Scientist: The target is a bacterial endonuclease: METEDCKGYIYILTTKDNNVLYIGSTVDLKRRLRQHKNGHTIFTHKYHLSKLVWYQEFASISNARIREKQMKKWNRQWKINIINKLNPHWTDLDL

The starting antibody Fv is: VH: QVQLQQPGAELVKPGASVKLSCKASGYTFTKYNMHWVKQRPGHGLEWIGEIALLLDAANYNEKIQKKATLTADKSSSTAFMQLSSLTSEDSAVYYCARQEGLDGMDVWGAGTTVTVSS VL: DILLTQSPAILSVSPGERVSFSCRASQSVDDLLHWYQQRTNGSPRLLIKYASELASGIPSRFSGSGSGTDFTLSINSVESEDIANYYCQQSLSVTDTFGSGTKLEIK

Predicted structure:
Amino acid sequence: METEDCKGYIYILTTKDNNVLYIGSTVDLKRRLRQHKNGHTIFTHKYHLSKLVWYQEFASISNARIREKQMKKWNRQWKINIINKLNPHWTDLDL
Amino acid sequence: QVQLQQPGAELVKPGASVKLSCKASGYTFTKYNMHWVKQRPGHGLEWIGEIALLLDAANYNEKIQKKATLTADKSSSTAFMQLSSLTSEDSAVYYCARQEGLDGMDVWGAGTTVTVSS
Amino acid sequence: DILLTQSPAILSVSPGERVSFSCRASQSVDDLLHWYQQRTNGSPRLLIKYASELASGIPSRFSGSGSGTDFTLSINSVESEDIANYYCQQSLSVTDTFGSGTKLEIK
């Protein structure tokens, strides 16, 4: 479990209008984003959460999951802050 | 092997502008944001701003007079900070440092010493 | 913006002693607080990230603790090469901020 295959990512998706924020984690960011776009994730498909506005790589998926759980408890303004810091125009990063 | 290379010194006249460079090597340039930090002699570290290299977007410290404009050249993996309307209070060491997301700034340049003298 | 207050400004200790550095934030930053060492004429060096995680290559005598507004950096047995300034920094807000620093002196 200590190989490079154990790297993880946290990401934030939003709607076209930036109204809803979804935080997820994964070991393979590009594959997970394709799953969201193809409707394999019921929640994000139902609410049209397809615009990637933020992500970060972690050395282990375990660390990414801990950070994901932490960030899901943040108020909306804190999530907006980290997005604005790195992506102030909320451009789709489209990996 | 991960390095941020900065020129050692710049001597400039009051009222002039200077463009400081920070050349990155040994990593994927656009994966990290580039920060710029000022340190006057005998003083602490002052955050100037950052540029998100993937998006060419910059944020600046709103608590200080804006003197800096941050840019980057992705083809040469080089970040730039232009300082304008220089005064003696701008004499300082200027560091670049990289950061990914919420992490700390893990790699720093050696700093460029800017001396503003009449 | 979030103000980071470091105390004391100067710590003077003997080799082998335990020393602690304080950083207080004006608002909660969760654990998004990082610690740096800067030796004379050197660049800052990341010591601790996320309040308590040792950065790569940092000796185990360094440790960090805290969450929210009150944070501590500790050196459990000070060595002469630890003579430096120590800074805290938060990465939660749009404007990053550094503390004013604490200078460590060895008697």
């Amino acid at each position: 479990m200590e190989t490079e295959d154990c790297k993880g990512y946290i990401y934030i998706l939003t709607t076209k209008d930036n109204n809803v924020l979804y935080i997820g984690s994964t070991v393979d960011l590009k594959r997970r984003l394709r799953q969201h776009k193809n409707g394999h994730t019921i929640f994000t498909h139902k609410y049209h959460l397809s615009k990637l506005v933020w992500y970060q790589e972690f050395a282990s998926i375990s660390n990414a999951r801990i950070r994901e759980k932490q960030m899901k408890k943040w108020n909306r303004q804190w999530k907006i802050n980290i997005i604005n810091k790195l992506n102030p125009h909320w451009t789709d990063l489209d990996l | 092997q991960v390095q941020l290379q900065q020129p050692g010194a710049e001597l400039v006249k009051p009222g002039a502008s200077v463009k400081l460079s920070c050349k990155a090597s040994g990593y994927t340039f656009t994966k990290y944001n580039m920060h710029w930090v000022k340190q006057r002699p005998g003083h602490g570290l002052e955050w100037i701003g950052e540029i998100a290299l993937l998006l060419d977007a910059a944020n600046y410290n709103e608590k200080i007079q804006k003197k800096a404009t941050l840019t980057a050249d992705k083809s040469s993996s080089t970040a730039f900070m232009q300082l304008s309307s220089l005064t003696s209070e701008d004499s300082a060491v200027y560091y670049c440092a990289r950061q990914e997301g919420l992490d700390g700034m893990d790699v720093w340049g050696a700093g460029t010493t800017v001396t503003v003298s009449s | 913006d979030i103000l980071l207050t470091q105390s004391p400004a100067i710590l003077s200790v003997s080799p082998g002693e335990r020393v602690s550095f304080s950083c207080r934030a004006s608002q909660s930053v969760d654990d998004l607080l990082h610690w740096y060492q800067q030796r004379t004429n050197g660049s800052p060096r990341l010591l601790i990230k996320y309040a308590s995680e040792l950065a790569s290559g940092i000796p185990s005598r360094f440790s960090g603790s805290g969450s929210g507004t009150d944070f501590t950096l500790s050196i459990n047995s000070v060595e002469s090469e630890d003579i430096a300034n120590y800074y805290c920094q938060q990465s939660l807000s749009v404007t990053d901020t550094f503390g004013s620093g604490t200078k460590l002196e060895i008697k």

Where do they meet?

Colleague: The site spans target strand residues Trp54 to Phe58, a helical surface including Arg67, Gln70, Trp78 and Lys85, and loop residues such as Trp74 and Leu93. The structures and binding outcomes here come from a prediction model, not from measurements. H: and L: mark the antibody's heavy and light chains, each numbered sequentially; unprefixed residues are the target's.

Scientist: What does H:E100Q + L:L32I do?

Colleague: It is predicted to boost binding and becomes the running best. In CDR-H3, H:Gln100 keeps a hydrogen bond to the Glu57 backbone while shedding a negative charge close to that acidic residue. In CDR-L1, L:Ile32 rests against Trp74 as leucine did. Relieved repulsion is plausible, but neither mutation is isolated.

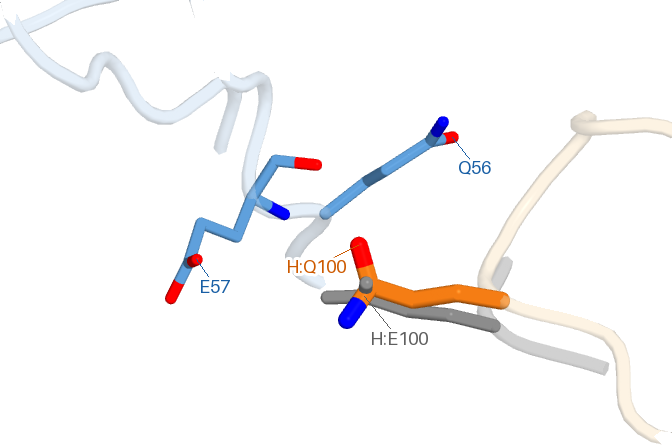
H:E100Q beside Gln56 and Glu57, with the old side chain gray, the new one orange and target residues blue. In every panel, a dashed line is a polar contact in that particular model; the description keeps to bonds found in a majority of the models.

Scientist: And H:Q100S from there?

Colleague: Predicted binding holds steady, so glutamine stays. The shorter serine loses the bond to Glu57, while H:Asp103 gains one to Gln56, perhaps compensating.

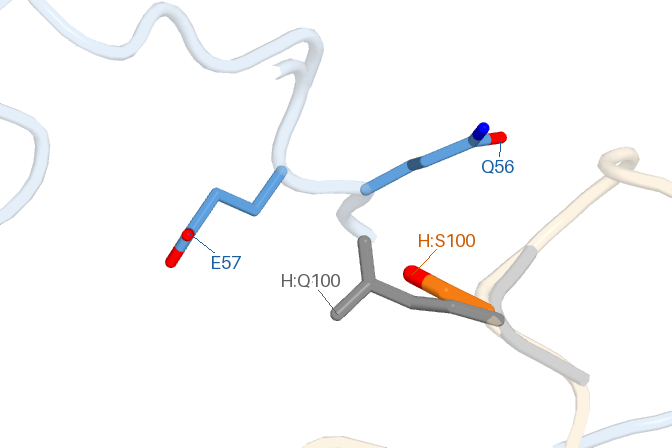
H:Q100S near Gln56 and Glu57.

Scientist: What about H:L54F + H:G101N?

Colleague: The pair is predicted to diminish binding and is dropped. H:Phe54 in CDR-H2 reaches Leu93. In CDR-H3, where glycine made little contact, H:Asn101 meets Trp54, Gln56 and Leu86 and hydrogen-bonds to the Tyr55 backbone. However, H:Gln100 loses its bond to Glu57. The added bulk may displace the loop, though either mutation could be responsible.

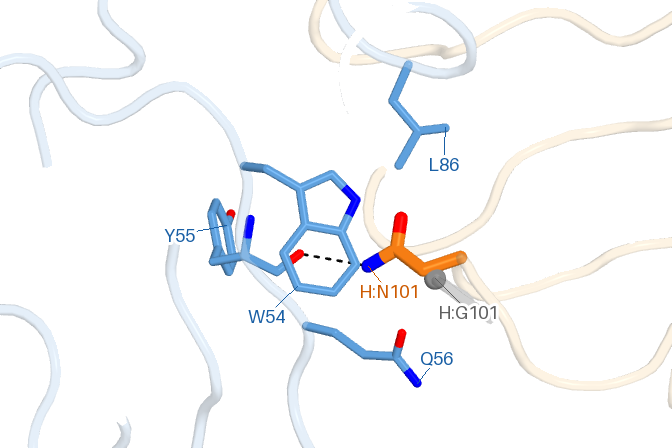
H:G101N among Trp54, Tyr55, Gln56 and Leu86.

Scientist: How does L:S91A + L:V94A fare in CDR-L3?

Colleague: Binding is predicted to stay similar, and the running best stands. Either residue at L:91 only grazes Lys85, and L:Ala94 gives up most of valine's contact with Asn81. That contact seems to contribute little.

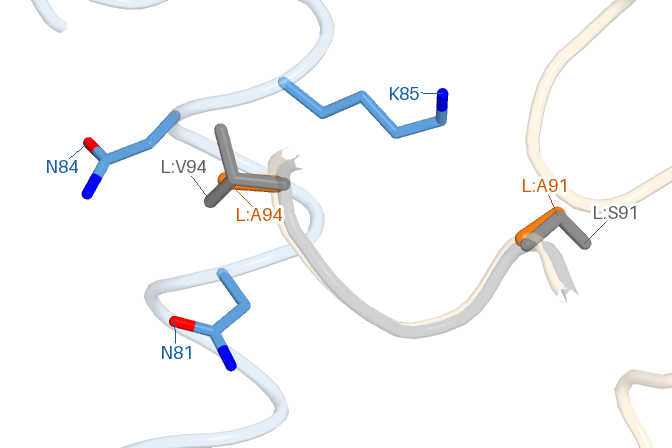
L:S91A + L:V94A near Asn81, Asn84 and Lys85.

Scientist: What happens with L:D31R + L:D96R?

Colleague: This is predicted to diminish binding sharply and is discarded. The model cannot place the antibody reliably, so the new contacts are unknown. Previously, L:Asp31 formed a salt bridge with Arg67 and a hydrogen bond with Gln70, while L:Asp96 paired with Lys85. Arginines would probably turn those attractions into repulsions, though their separate costs are unclear.

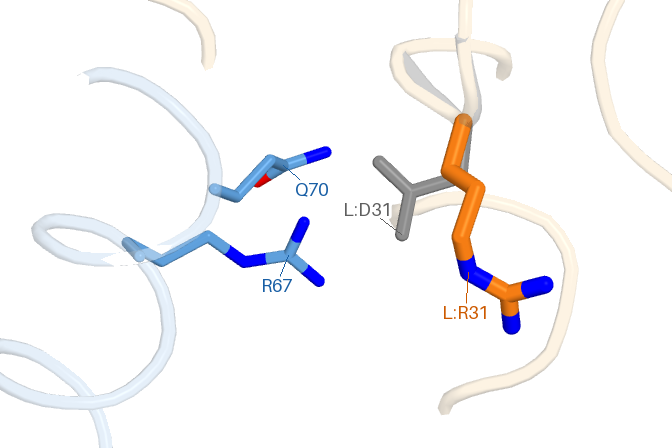
L:D31R laid onto the earlier design's pose, beside Arg67 and Gln70.

Scientist: And L:I32M?

Colleague: The prediction hardly moves, so isoleucine remains. Methionine also lies against Trp74, suggesting that this aromatic surface accepts different hydrophobic shapes.

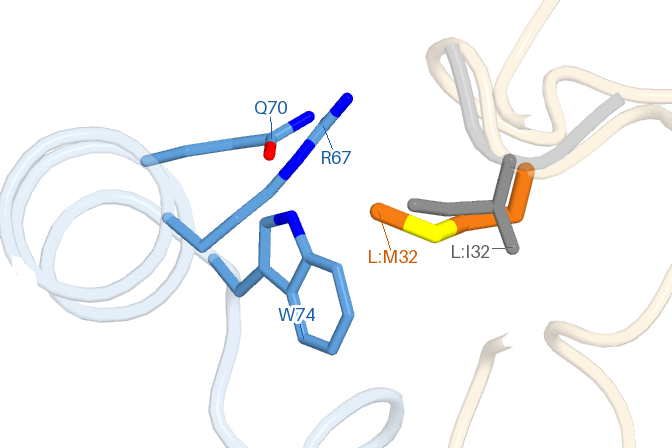
L:I32M near Arg67, Gln70 and Trp74.

Scientist: What does H:A52M do in CDR-H2?

Colleague: It leaves predicted binding about level and is not kept. Alanine already contacts Leu86, and the longer methionine does the same without finding another partner.

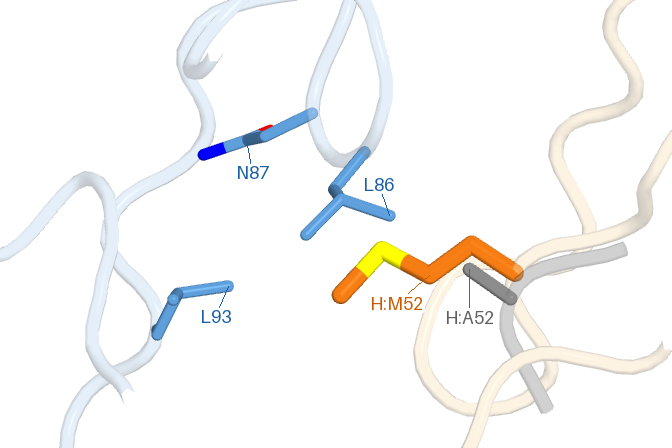
H:A52M near Leu86, Asn87 and Leu93.

Scientist: How about L:S28T + L:S93H?

Colleague: No real change in binding is predicted, and both serines stay. L:Thr28 in CDR-L1 preserves the contact with Trp78. L:His93 in CDR-L3 only brushes Trp78, Asn81 and Lys85, adding little to serine's faint contacts. H:Gln100 also comes against Gln56, without evident benefit.

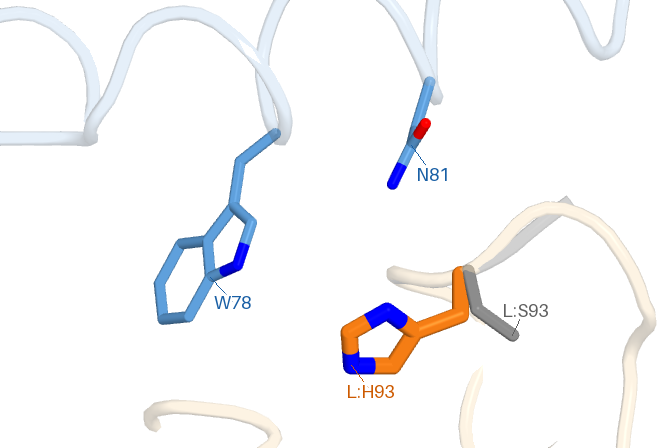
L:S93H beside Trp78 and Asn81.

Scientist: What comes of L:S91N?

Colleague: This step is predicted to boost binding, giving a new running best. Like serine, asparagine scarcely reaches Lys85, so its own contacts do not explain the gain. H:Asn59 now lies against that lysine, which hints at an indirect adjustment around it.

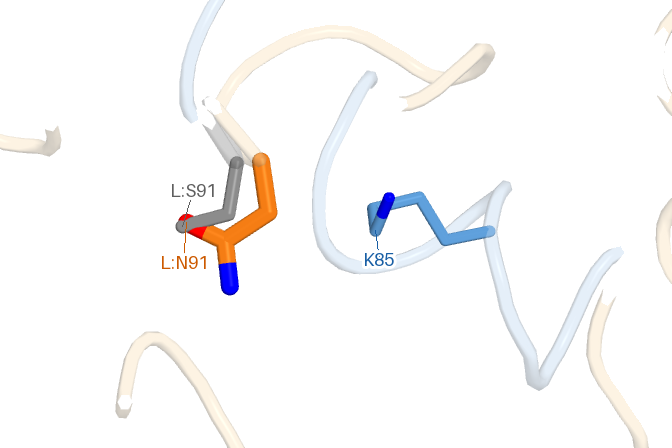
L:S91N near Lys85.

Scientist: And H:G101L on that design?

Colleague: It is predicted to diminish binding greatly, so glycine stays. Leucine makes hydrophobic contact with Trp54 and Leu86, but H:Gln100 again loses its bond to Glu57. Even chemically suitable contacts may not repay a disturbance to the loop.

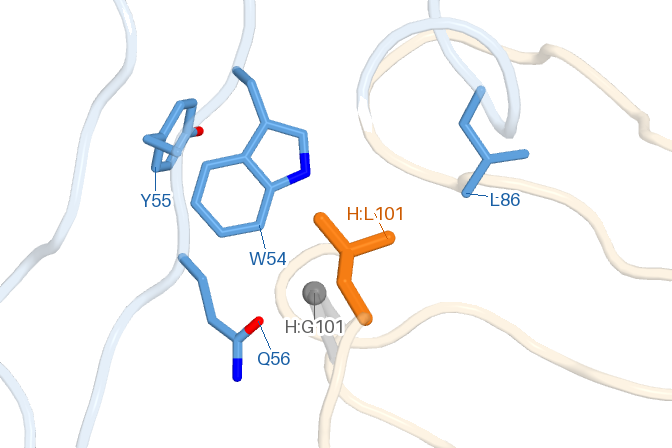
H:G101L among Trp54, Tyr55, Gln56 and Leu86.

Scientist: What about H:G101S?

Colleague: Serine is also predicted to diminish binding, though less severely, and is set aside. It touches and hydrogen-bonds to Trp54, and H:Ala57 meets Pro88. Meanwhile H:Glu50 loses contact with Leu86, H:Asn59 eases away from Lys85, and the H:Gln100 bond disappears. Losing that bond was tolerated with H:Q100S, so I suspect a broader need for glycine's tiny size or backbone freedom.

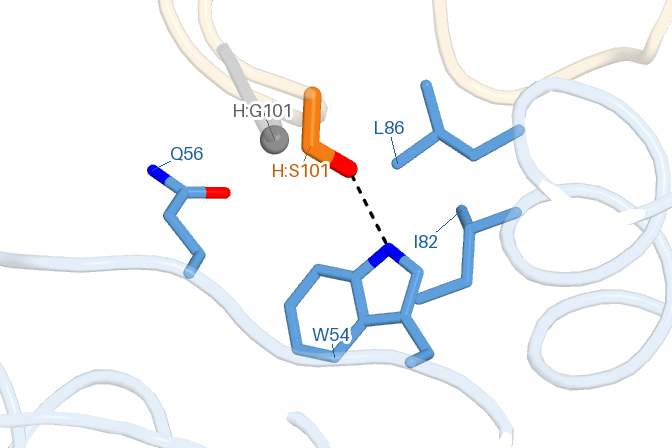
H:G101S among Trp54, Gln56, Ile82 and Leu86.

Scientist: How does L:D31E fare?

Colleague: The mutation is predicted to diminish binding, and aspartate is retained. Glutamate keeps the Arg67 salt bridge and Gln70 hydrogen bond, and the L:Asn91 backbone gains a bond to Lys85. But neighboring L:Asp30 loses its bond to Gln70. The extra methylene may upset this polar network, so length seems to matter alongside charge.

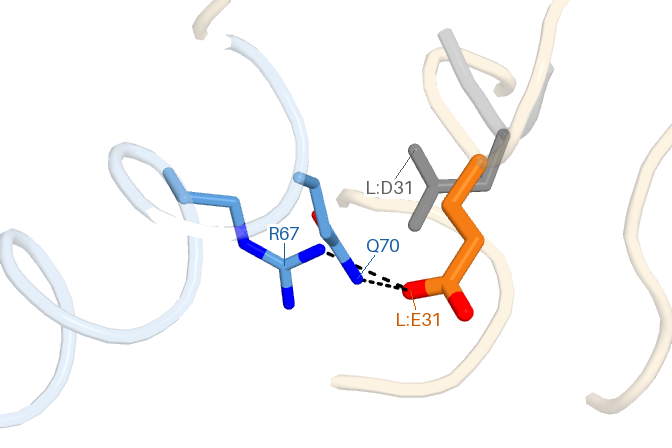
L:D31E beside Arg67 and Gln70.

Scientist: And next door, L:D30W?

Colleague: That is predicted to diminish binding and goes no further. Aspartate hydrogen-bonded to Gln70 and Trp74 and touched Trp78; tryptophan leans against Gln70, Lys73 and Trp74 without those bonds. Although the L:Asn91 backbone bonds to Lys85, L:Ser28 loses Trp78, L:Ile32 loses Trp74 and H:Asn59 loses Lys85. The large ring probably pushes its neighbors out of position.

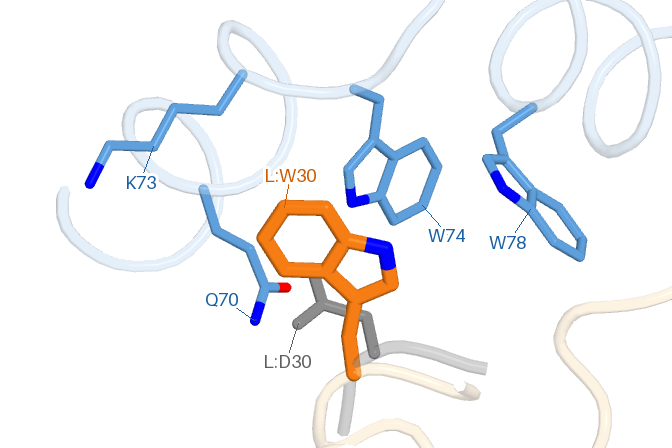
L:D30W among Gln70, Lys73, Trp74 and Trp78.

Scientist: What does H:L55I do in CDR-H2?

Colleague: It is predicted to diminish binding, so leucine stays. Both contact Asn87 and Leu93, leaving the loss unexplained. Isoleucine's branch near the backbone may fit less comfortably.

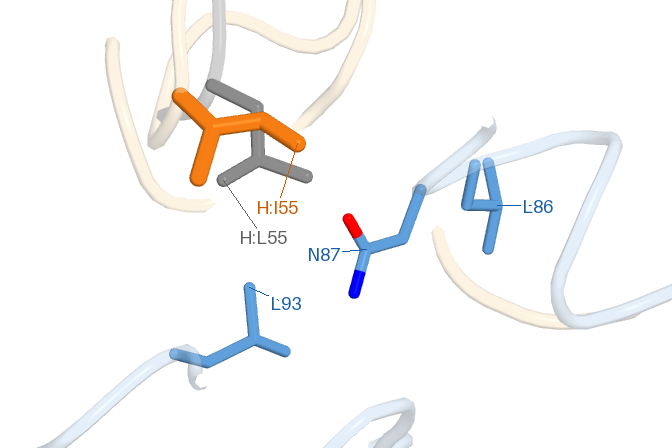
H:L55I near Leu86, Asn87 and Leu93.

Scientist: How about H:Q100I + L:N91S?

Colleague: Together they are predicted to diminish binding, and neither is adopted. Isoleucine's side chain cannot make glutamine's hydrogen bond to Glu57 and hardly reaches the strand. L:Ser91 remains at the fringe of Lys85, but restoring it undoes an earlier gain, so isoleucine cannot be assigned the loss.

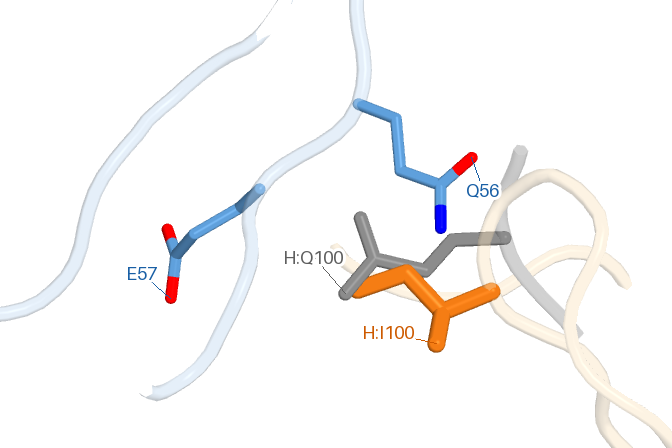
H:Q100I near Gln56 and Glu57.

Scientist: And H:L102V in CDR-H3?

Colleague: Predicted binding is much the same, and the running best keeps leucine. Valine retains the backbone hydrogen bond to Gln56 and contact with Ile82, but lets go of Trp54 and Trp74. Elsewhere, H:Gln100 meets Gln56 and the L:Ser93 backbone loses a bond to Lys85. The contacts valine preserves may be the more important ones.

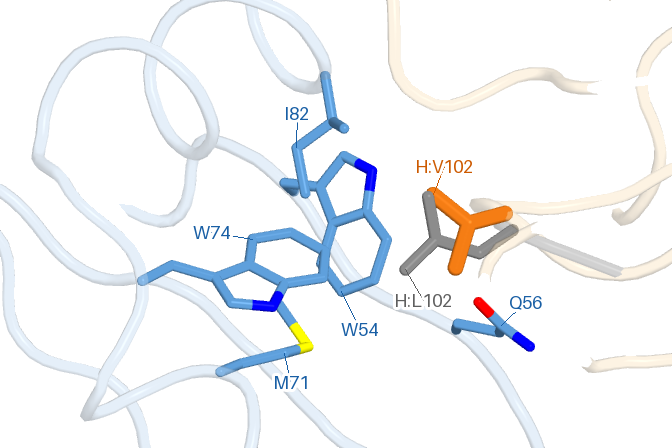
H:L102V among Trp54, Gln56, Met71, Trp74 and Ile82.

Scientist: What happens with H:A52G?

Colleague: It is predicted to boost binding and becomes the running best. Glycine gives up most of alanine's contact with Leu86, but H:Ala57 takes up that surface. H:Asp103 also gains a hydrogen bond to Gln56, and the L:Asn91 backbone one to Lys85. Since methionine was tolerated here, backbone flexibility seems a likelier explanation than relief of crowding.

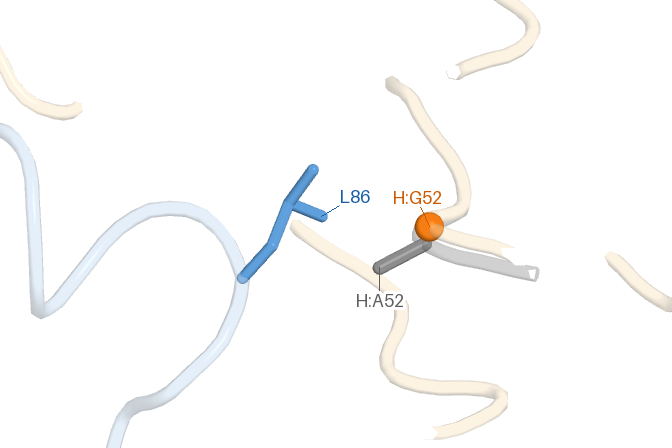
H:A52G beside Leu86.

Scientist: Which design is best overall?

Colleague: The one carrying H:A52G + H:E100Q + L:L32I + L:S91N. Its interface is modelled confidently, and it is predicted to bind far better than the start: VH: QVQLQQPGAELVKPGASVKLSCKASGYTFTKYNMHWVKQRPGHGLEWIGEIGLLLDAANYNEKIQKKATLTADKSSSTAFMQLSSLTSEDSAVYYCARQQGLDGMDVWGAGTTVTVSS VL: DILLTQSPAILSVSPGERVSFSCRASQSVDDILHWYQQRTNGSPRLLIKYASELASGIPSRFSGSGSGTDFTLSINSVESEDIANYYCQQNLSVTDTFGSGTKLEIK

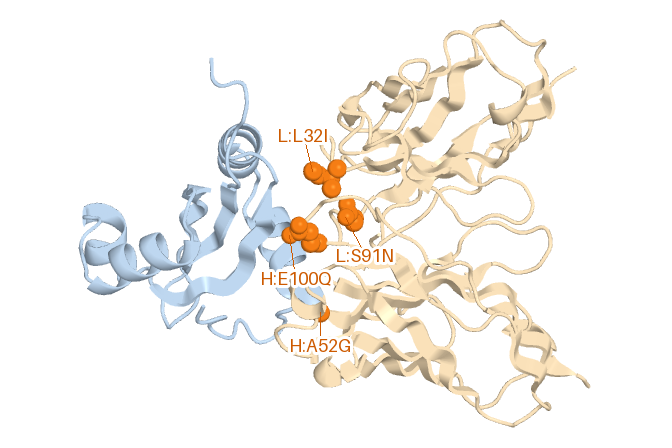
The final complex, with the target pale blue, the antibody pale orange and side chains differing from the start as orange spheres.

Scientist: So what does this target want from a binder?

Colleague: The predictions favor acidic side chains facing its positive charges: L:Asp31 at Arg67, and L:Asp96 and H:Glu50 at Lys85. Short aspartates at L:30 and L:31 suit the polar network around Gln70. Near Glu57, they favor a neutral polar residue at H:100, while H:Lys31 supplies a salt bridge.

Moderately sized hydrophobic residues cover the nonpolar surfaces: L:Ile32 and L:Leu92 at Trp74, H:Leu102 at Ile82, and specifically leucine at H:55 by Leu93. Glycine is favored at H:52 and H:101, and asparagine at L:91, apparently for their effects on the surrounding contacts.

The predictions argue against reversing the light chain's acidic pair, lengthening L:Asp31, putting a bulky ring at L:30 or adding a side chain at H:101. On this surface, a new contact seems worth little if it unsettles those already in place.